# Redesigning a nanobody against a HIT family protein

A glutamate on a helix, with two tryptophans and a phenylalanine nearby, marks this site on a HIT family protein from Gammaproteobacteria. Nothing here is measured in a laboratory: all structures and outcomes are computed.

Target sequence: MYNHEPKNYSCPFCRMSQNGISQENDIVYEADNVFACISLDHHENSGPTFLVVPKLHVENIYDITDELLSEVMKVAKSIAIQARELWDTDGITIWQHNEPSGSQDVWHLHVHVKCRFAGDNLYASKNIKTEDALRNSWARELRTHLSLSQEI

Starting nanobody: QVQLQESGGGSVQPGGSLTLSCAASGYTFSSYSMGWFRQAPGKENEGVAAITPFGGRTTYADSVKGRFTISRDNAKDTVYLRMNSLKPEDTAIYYCASGGWSILQAENVAYWGQGTQVTVSS

Predicted starting complex, target first:
């Protein structure tokens, strides 16, 4: 079985999507079927990670429809472009995890958009909790930038 | 208890130089951008210079380009502003700032220093 969600799962992304975008939360983008938020964690010496999430509760890449996956990936692309423009990153890494052996630990599909800089050594660096003040600053910067661009 | 403590302010004649320092503590300095703002009497707060934690990318206000240089030392948790060719219009209280990576807008600043006075007069 490739589905690992326990019965009566309290999905953090479903709860988050009901709150909507605001100046005081982690959500940086919201559309009809997709939202994006800043991760609670970042890799040491790397930039922020943004998560692009379908509003529909779907656990993994096996269960999502092609149409919704396309919407998710279009938003991920737009966030990658806007983050690169906003912070002049040296690169963007995109990944998505499925099943425990694929490093999934939240049972709702989310695409990671990771801001990269030369020499940050992402794959050997620790994933650490982002201090609240830094996370809030990063989220506000991108949220404001996205609202001005209207390219999503 | 986050602290940003500026030093190096003072009085200098036009054409002179000063270097400001800002020592940071109580947070993970190496993850934040650092910057300097200034507020002259009767004027709004102005972003002067900023430097990112990686790659040393710098941004300057047009009024100071070519005269001011921002730098940082992550091993000492310190940011510097070297100010050359100072003019009377550079007279202001200078504030150290810390935040995400686009901090030349005051609304993006997470932490502020207490300020240090720079006076440029004959």
């Amino acid at each position: 079985m490739y589905n690992h969600e326990p019965k009566n799962y309290s999905c953090p992304f479903c709860r988050m999507s009901q709150n909507g975008i605001s100046q005081e939360n982690d959500i940086v983008y919201e559309a009809d079927n997709v939202f994006a938020c800043i991760s609670l964690d970042h890799h040491e010496n790397s930039g922020p990670t943004f998560l692009v999430v379908p509003k529909l509760h779907v656990e993994n890449i096996y269960d999502i429809t092609d149409e919704l996956l396309s919407e998710v990936m279009k938003v991920a692309k737009s966030i990658a472009i806007q983050a690169r423009e906003l912070w002049d990153t040296d690169g963007i890494t995109i990944w998505q995890h499925n099943e425990p052996s694929g490093s999934q630990d939240v049972w709702h599909l989310h695409v990671h958009v990771k801001c990269r800089f030369a020499g940050d050594n992402l794959y050997a660096s620790k994933n650490i909790k982002t201090e609240d003040a830094l996370r809030n600053s990063w989220a506000r910067e991108l949220r404001t930038h996205l609202s001005l661009s209207q390219e999503i | 208890q986050v602290q940003l403590q500026e030093s190096g302010g003072g009085s200098v004649q036009p054409g002179g130089s000063l270097t400001l320092s800002c020592a940071a503590s109580g947070y993970t300095f190496s993850s934040y951008s650092m910057g300097w703002f200034r507020q002259a009497p009767g004027k709004e707060n102005e972003g002067v210079a900023a430097i990112t934690p990686f790659g040393g990318r710098t941004t300057y206000a047009d009024s100071v380009k070519g005269r001011f240089t921002i730098s940082r030392d992550n091993a000492k948790d310190t940011v510097y502003l070297r100010m050359n060719s100072l003019k009377p219009e550079d007279t202001a209280i200078y504030y150290c700032a810390s935040g995400g990576w686009s901090i030349l807008q005051a609304e993006n600043v997470a932490y502020w220093g207490q300020g240090t006075q720079v006076t440029v007069s004959s």

Numbering runs sequentially along each chain, without an antibody scheme. Every replacement is in the nanobody, and each round is compared with the current lead, initially the starting design.

## Gly100 to Leu

Gly100, in CDR3, only grazes the target's Leu134, Ser137, Trp138 and Glu141. Is predicted binding better with leucine? No, it is far worse. No reliable pose emerges, perhaps because a side chain crowds the target's helix.

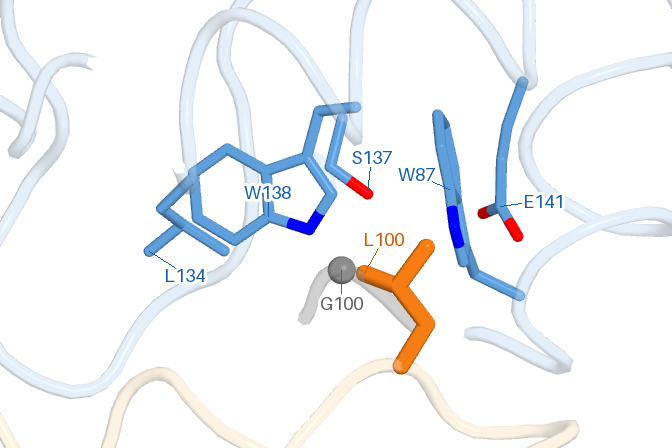
Gly100 to Leu near target Leu134, Trp138 and Glu141, with the old residue gray, the new orange and the target blue. These views use one predicted model apiece and draw its polar contacts as dashes; the text follows the consensus of the predictions, so the two can differ.

## Gly100 to Tyr

Tyrosine replaces the same lightly touching glycine. Is this predicted to harm or help the complex? It is very harmful. The pose is again uncertain, suggesting that this spot needs glycine's smallness or backbone freedom.

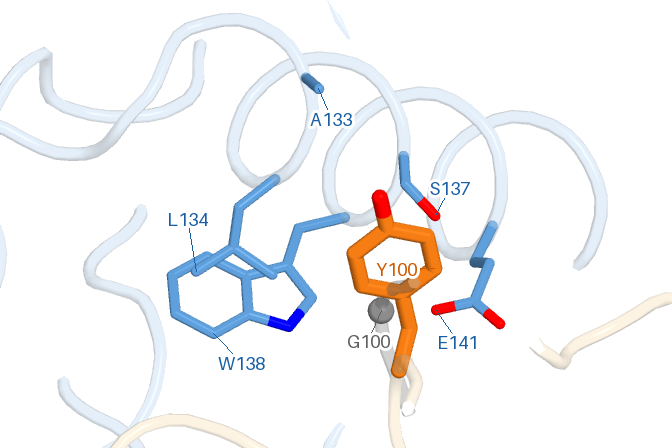
Gly100 to Tyr near target Leu134, Ser137 and Trp138.

## Ser31 to Asn, Trp101 to Gly, Ser102 to Val

Ser31, in CDR1, brushes the target's His42, Leu134 and Trp138. In CDR3, Trp101 rests against target Gly47, Pro48, Trp87, Phe117 and Trp138, and both it and Ser102 make backbone hydrogen bonds to Glu141. Are these replacements likely to hurt the interaction? Yes, severely. The binder has no dependable placement. Losing tryptophan's nonpolar surface is a plausible cause, but no replacement is isolated.

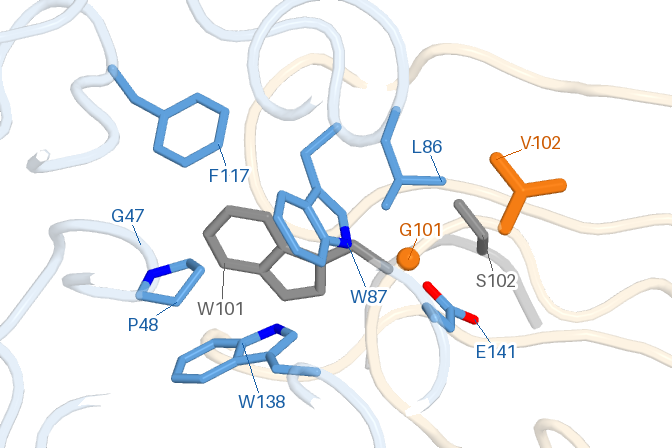
Trp101 to Gly and Ser102 to Val near target Trp87, Phe117 and Glu141.

## Phe54 to Arg

Phe54, in CDR2, lies against the target's Asn45, Ser46 and Phe117. Does arginine improve predicted binding? No, it is much worse. No convincing complex forms, possibly because a flexible, charged chain cannot stand in for a flat ring.

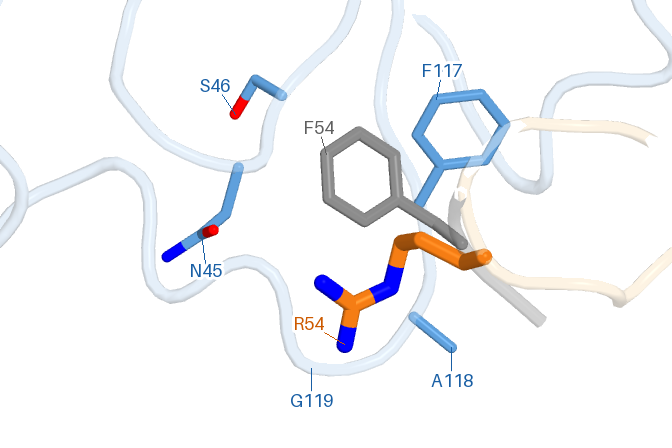
Phe54 to Arg near target Asn45, Ser46 and Phe117.

## Ser102 to Asn

Ser102 leans on the target's Glu141 and bonds to it through the backbone. Is asparagine harmful or helpful in the model? Helpful, and it joins the current lead.

The backbone bond stays, though the packing goes. Ser31 gains a hydrogen bond to target His42, Phe54 takes over target Gly47 and Trp138 from Trp101, and Tyr111 leaves target Ala133. These mixed shifts offer no clear explanation.

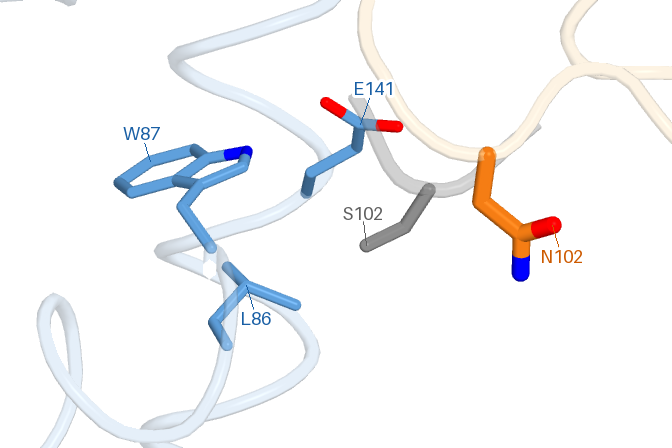
Ser102 to Asn near target Leu86, Trp87 and Glu141.

## Tyr32 to Phe

Tyr32, in CDR1, hydrogen-bonds to the target's Glu131 and presses against it and Leu134. Is phenylalanine likely to hurt? Yes, predicted binding falls sharply. The ring keeps its packing, but the bond disappears and Phe54 loses target Trp138. The hydroxyl seems important as a donor to the glutamate.

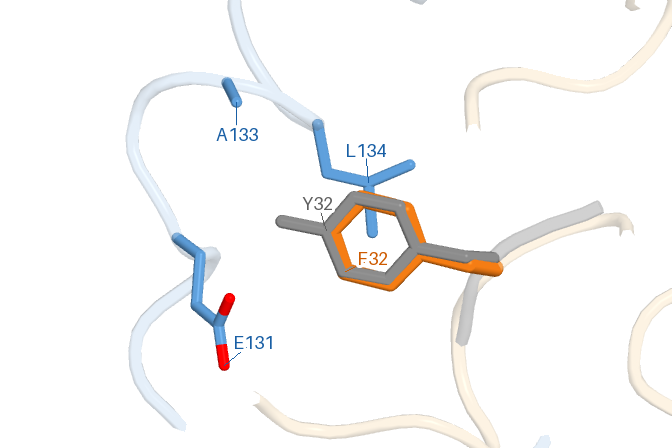
Tyr32 to Phe near target Glu131 and Leu134.

## Trp101 to Ile

Trp101 now meets the target's Trp87 and Phe117, with its backbone bonded to Glu141. Is predicted binding better with isoleucine? Better, yes, and it is carried forward.

Ile101 keeps the bond and nestles against target Trp87 and Trp138, which Phe54 releases. Asn102 bonds to the backbone of target Leu86, Arg57 reaches target Phe117, and Tyr111 regains target Ala133. A compact nonpolar side chain may let its neighbors settle closer.

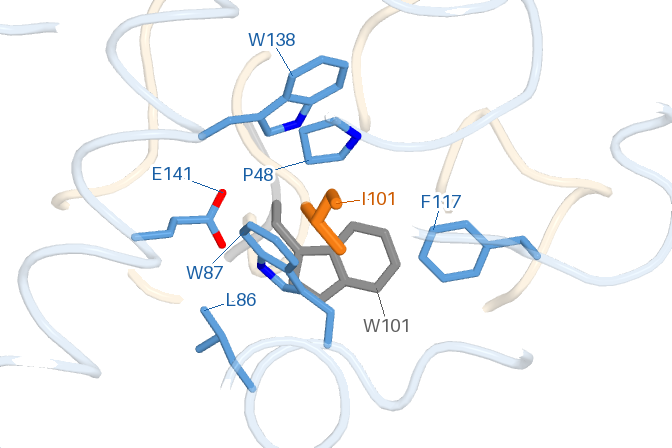
Trp101 to Ile near target Trp87, Phe117 and Trp138.

## Tyr27 to His, Glu107 to Val, Asn108 to Ser

Tyr27, in CDR1, skims the target's Glu131. In CDR3, Glu107 makes a backbone hydrogen bond to target Arg140, and Asn108 rests on target Glu141. Is the trio predicted to harm or help? It helps, and all three enter the current lead.

His27 remains marginal. Val107 keeps the backbone bond and lies against Glu141, while Ser108 hydrogen-bonds to Glu141 and, through its backbone, to target Ser137. Val109 adds a backbone bond to Arg140, and Ile101 reaches target Phe117. Less negative charge and more bonding near Glu141 may explain the gain, though no single replacement can take credit.

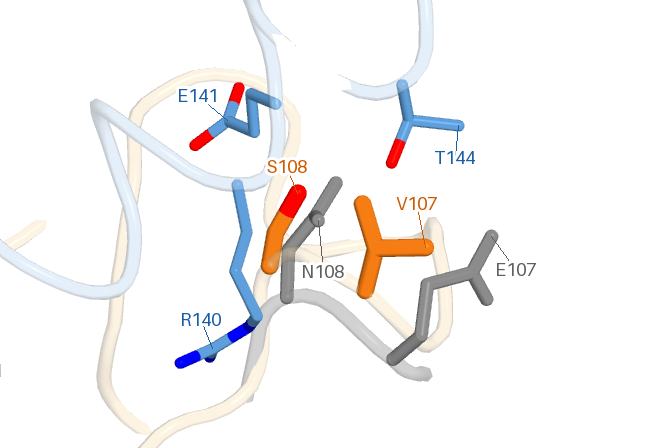
Asn108 to Ser and Glu107 to Val near target Arg140, Glu141 and Thr144.

## Ile101 to Tyr

Ile101 touches the target's Trp87, Phe117 and Trp138, besides its backbone bond to Glu141. Is tyrosine likely to hurt the interaction? Yes, it likely does. The Trp138 contact goes, although Ser31 gains a bond to target His42. Like tryptophan, this ring may fit less well than a branched chain.

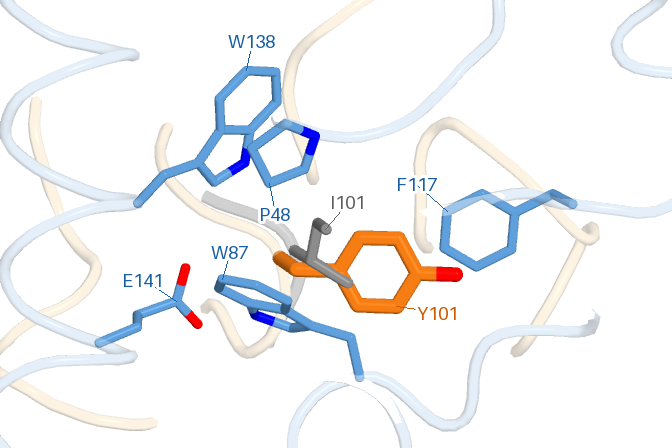
Ile101 to Tyr near target Trp87, Phe117 and Trp138.

## Phe54 to Leu

Phe54 covers the target's Asn45, Ser46, Gly47 and Phe117. Is binding expected to improve with leucine? No, it is worse. Leu54 reaches only Asn45, and new contacts from Arg57 to target Trp87 and Ala110 to target Ala133 do not compensate. Being nonpolar seems insufficient without the ring's breadth.

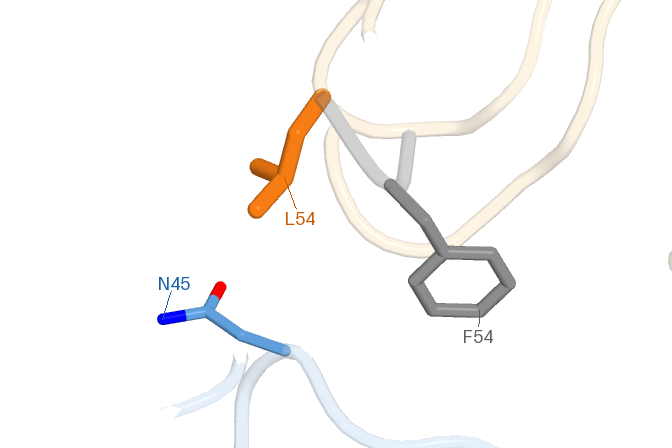
Phe54 to Leu near target Asn45, with the earlier binder overlaid on the new pose.

## Ser108 to Asp

Ser108 hydrogen-bonds to the target's Ser137 and Glu141. Is aspartate harmful or helpful in the prediction? Harmful. Asp108 loses both bonds, Val109 loses its bond to target Arg140, and Ile101 leaves target Phe117, though Ser31 bonds to target His42. Repulsion from Glu141 probably loosens the loop.

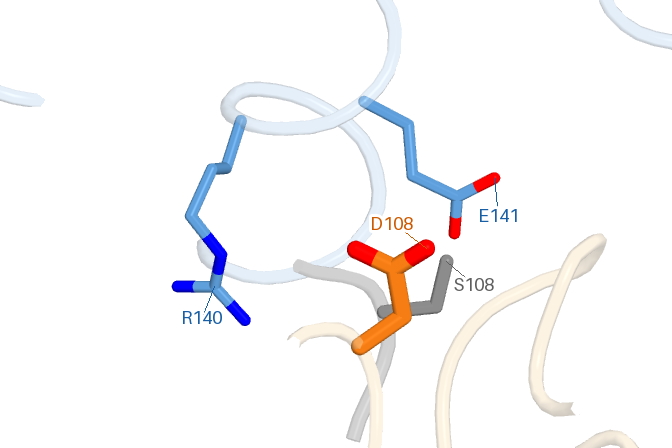
Ser108 to Asp near target Arg140 and Glu141.

## Ser31 to Met

Ser31 sits loosely beside the target's His42, Ile128, Leu134 and Trp138. Is methionine likely to hurt? No, the interaction probably stays about the same, and serine is kept. Met31 reaches Ile128 and Tyr32 settles against target Glu131, but these additions apparently matter little.

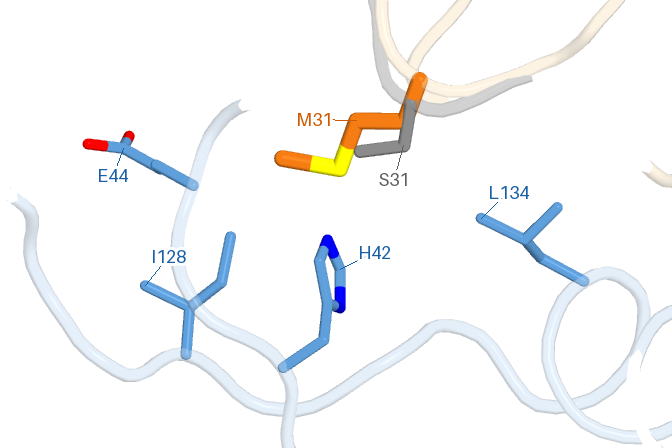
Ser31 to Met near target His42, Ile128 and Leu134.

## Ser31 to Asn

Asparagine replaces the same loosely placed serine. Is predicted binding better? No, it is essentially unchanged, so serine stays. Asn31 brushes the same target residues, suggesting a tolerant position and making it an unlikely culprit in the earlier round with Gly101 and Val102.

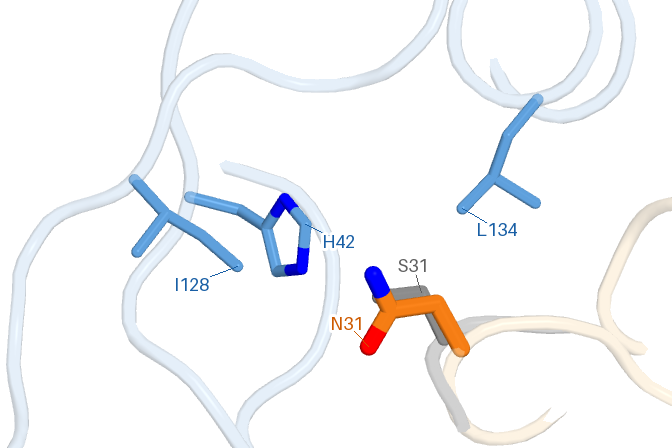
Ser31 to Asn near target His42, Ile128 and Leu134.

## Phe54 to Ile, Gly100 to Pro, Ser108 to Gly

Phe54 spans the target's Asn45 to Gly47 and Phe117, Gly100 skirts the helix around target Trp138, and Ser108 bonds to target Ser137 and Glu141. Is this combination predicted to harm or help? It harms greatly. No trustworthy pose remains. A lost ring, a stiffened backbone and a missing hydroxyl could each contribute.

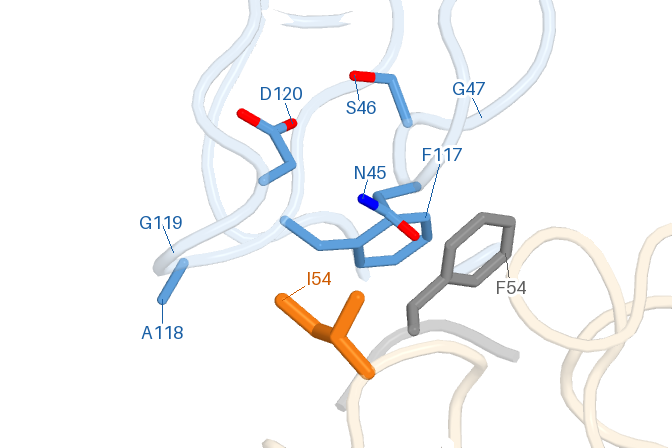
Phe54 to Ile near target Asn45, Ser46, Gly47 and Phe117.

## Ile101 to Arg

Ile101 lies among the target's Trp87, Phe117 and Trp138. Is arginine likely to hurt the interaction? Yes, badly. Arg101 keeps the backbone bond to target Glu141 but gives up Trp138, while Phe54 loses target Gly47 and Arg57 loses Phe117. A long, charged chain probably suits this nonpolar patch poorly.

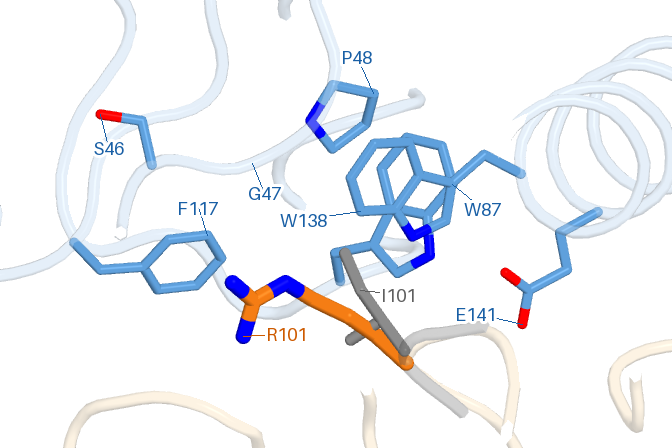
Ile101 to Arg near target Trp87, Phe117, Trp138 and Glu141.

## Tyr32 to Leu

Tyr32 bonds to the target's Glu131 and rests against Leu134. Is predicted binding better with leucine? No, it is worse. Leu32 still meets Leu134, but its bond to Glu131 goes, as does Thr28's backbone bond there. New contacts, including a bond from Tyr111 to Glu131, may cushion the loss of the hydroxyl.

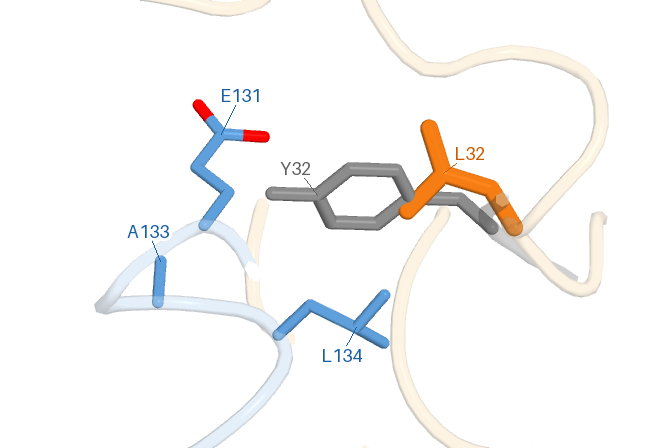
Tyr32 to Leu near target Glu131 and Leu134.

## Phe54 to Asp

Phe54 lies across the target's Asn45, Ser46, Gly47 and Phe117. Is aspartate expected to harm or help? It is harmful. Asp54 makes no lasting contact with the target, probably being too short and polar to cover this surface.

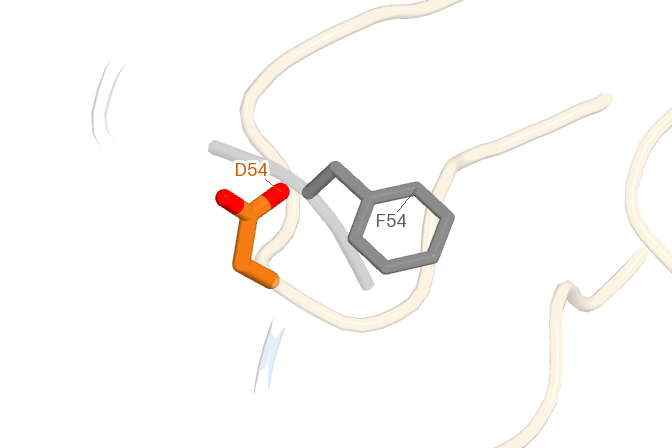
Phe54 to Asp, with the earlier binder overlaid on the new pose and no target residue drawn.

## The resulting design

The best design carries Tyr27 to His, Trp101 to Ile, Ser102 to Asn, Glu107 to Val and Asn108 to Ser. It is predicted to bind far better than the start, with a confidently modelled interface.

Final nanobody: QVQLQESGGGSVQPGGSLTLSCAASGHTFSSYSMGWFRQAPGKENEGVAAITPFGGRTTYADSVKGRFTISRDNAKDTVYLRMNSLKPEDTAIYYCASGGINILQAVSVAYWGQGTQVTVSS

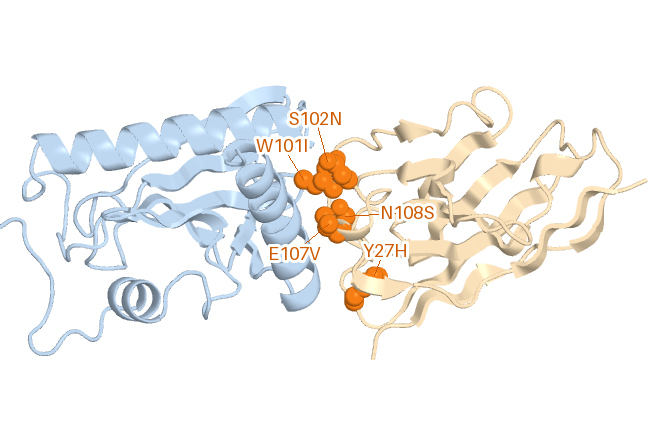
The final complex, with the target pale blue, the binder pale orange and the changed side chains as orange spheres.

## What this target wants from a binder

The predictions favor compact, nonpolar isoleucine at binder position 101, among the target's Trp87, Phe117 and Trp138. They favor phenylalanine's broad ring at 54, over the target's Asn45 to Gly47 and Phe117, and tyrosine at 32, whose hydroxyl joins Thr28 in bonding to target Glu131.

Along the target's helix, they favor glycine at 100 and a small hydrogen-bond donor, serine, at 108. The backbones of binder residues 101, 102 and 107 to 109 bond to target Ser137, Arg140 and Glu141. Asn102 and Arg57 hold the backbone of target Leu86 and Asp88, respectively, though Arg57 is never varied. Position 31 appears tolerant.

The predictions argue against bulk at 100, large rings or arginine at 101, removing the ring at 54 or the hydroxyl at 32, and negative charge at 108 beside the target's Glu141.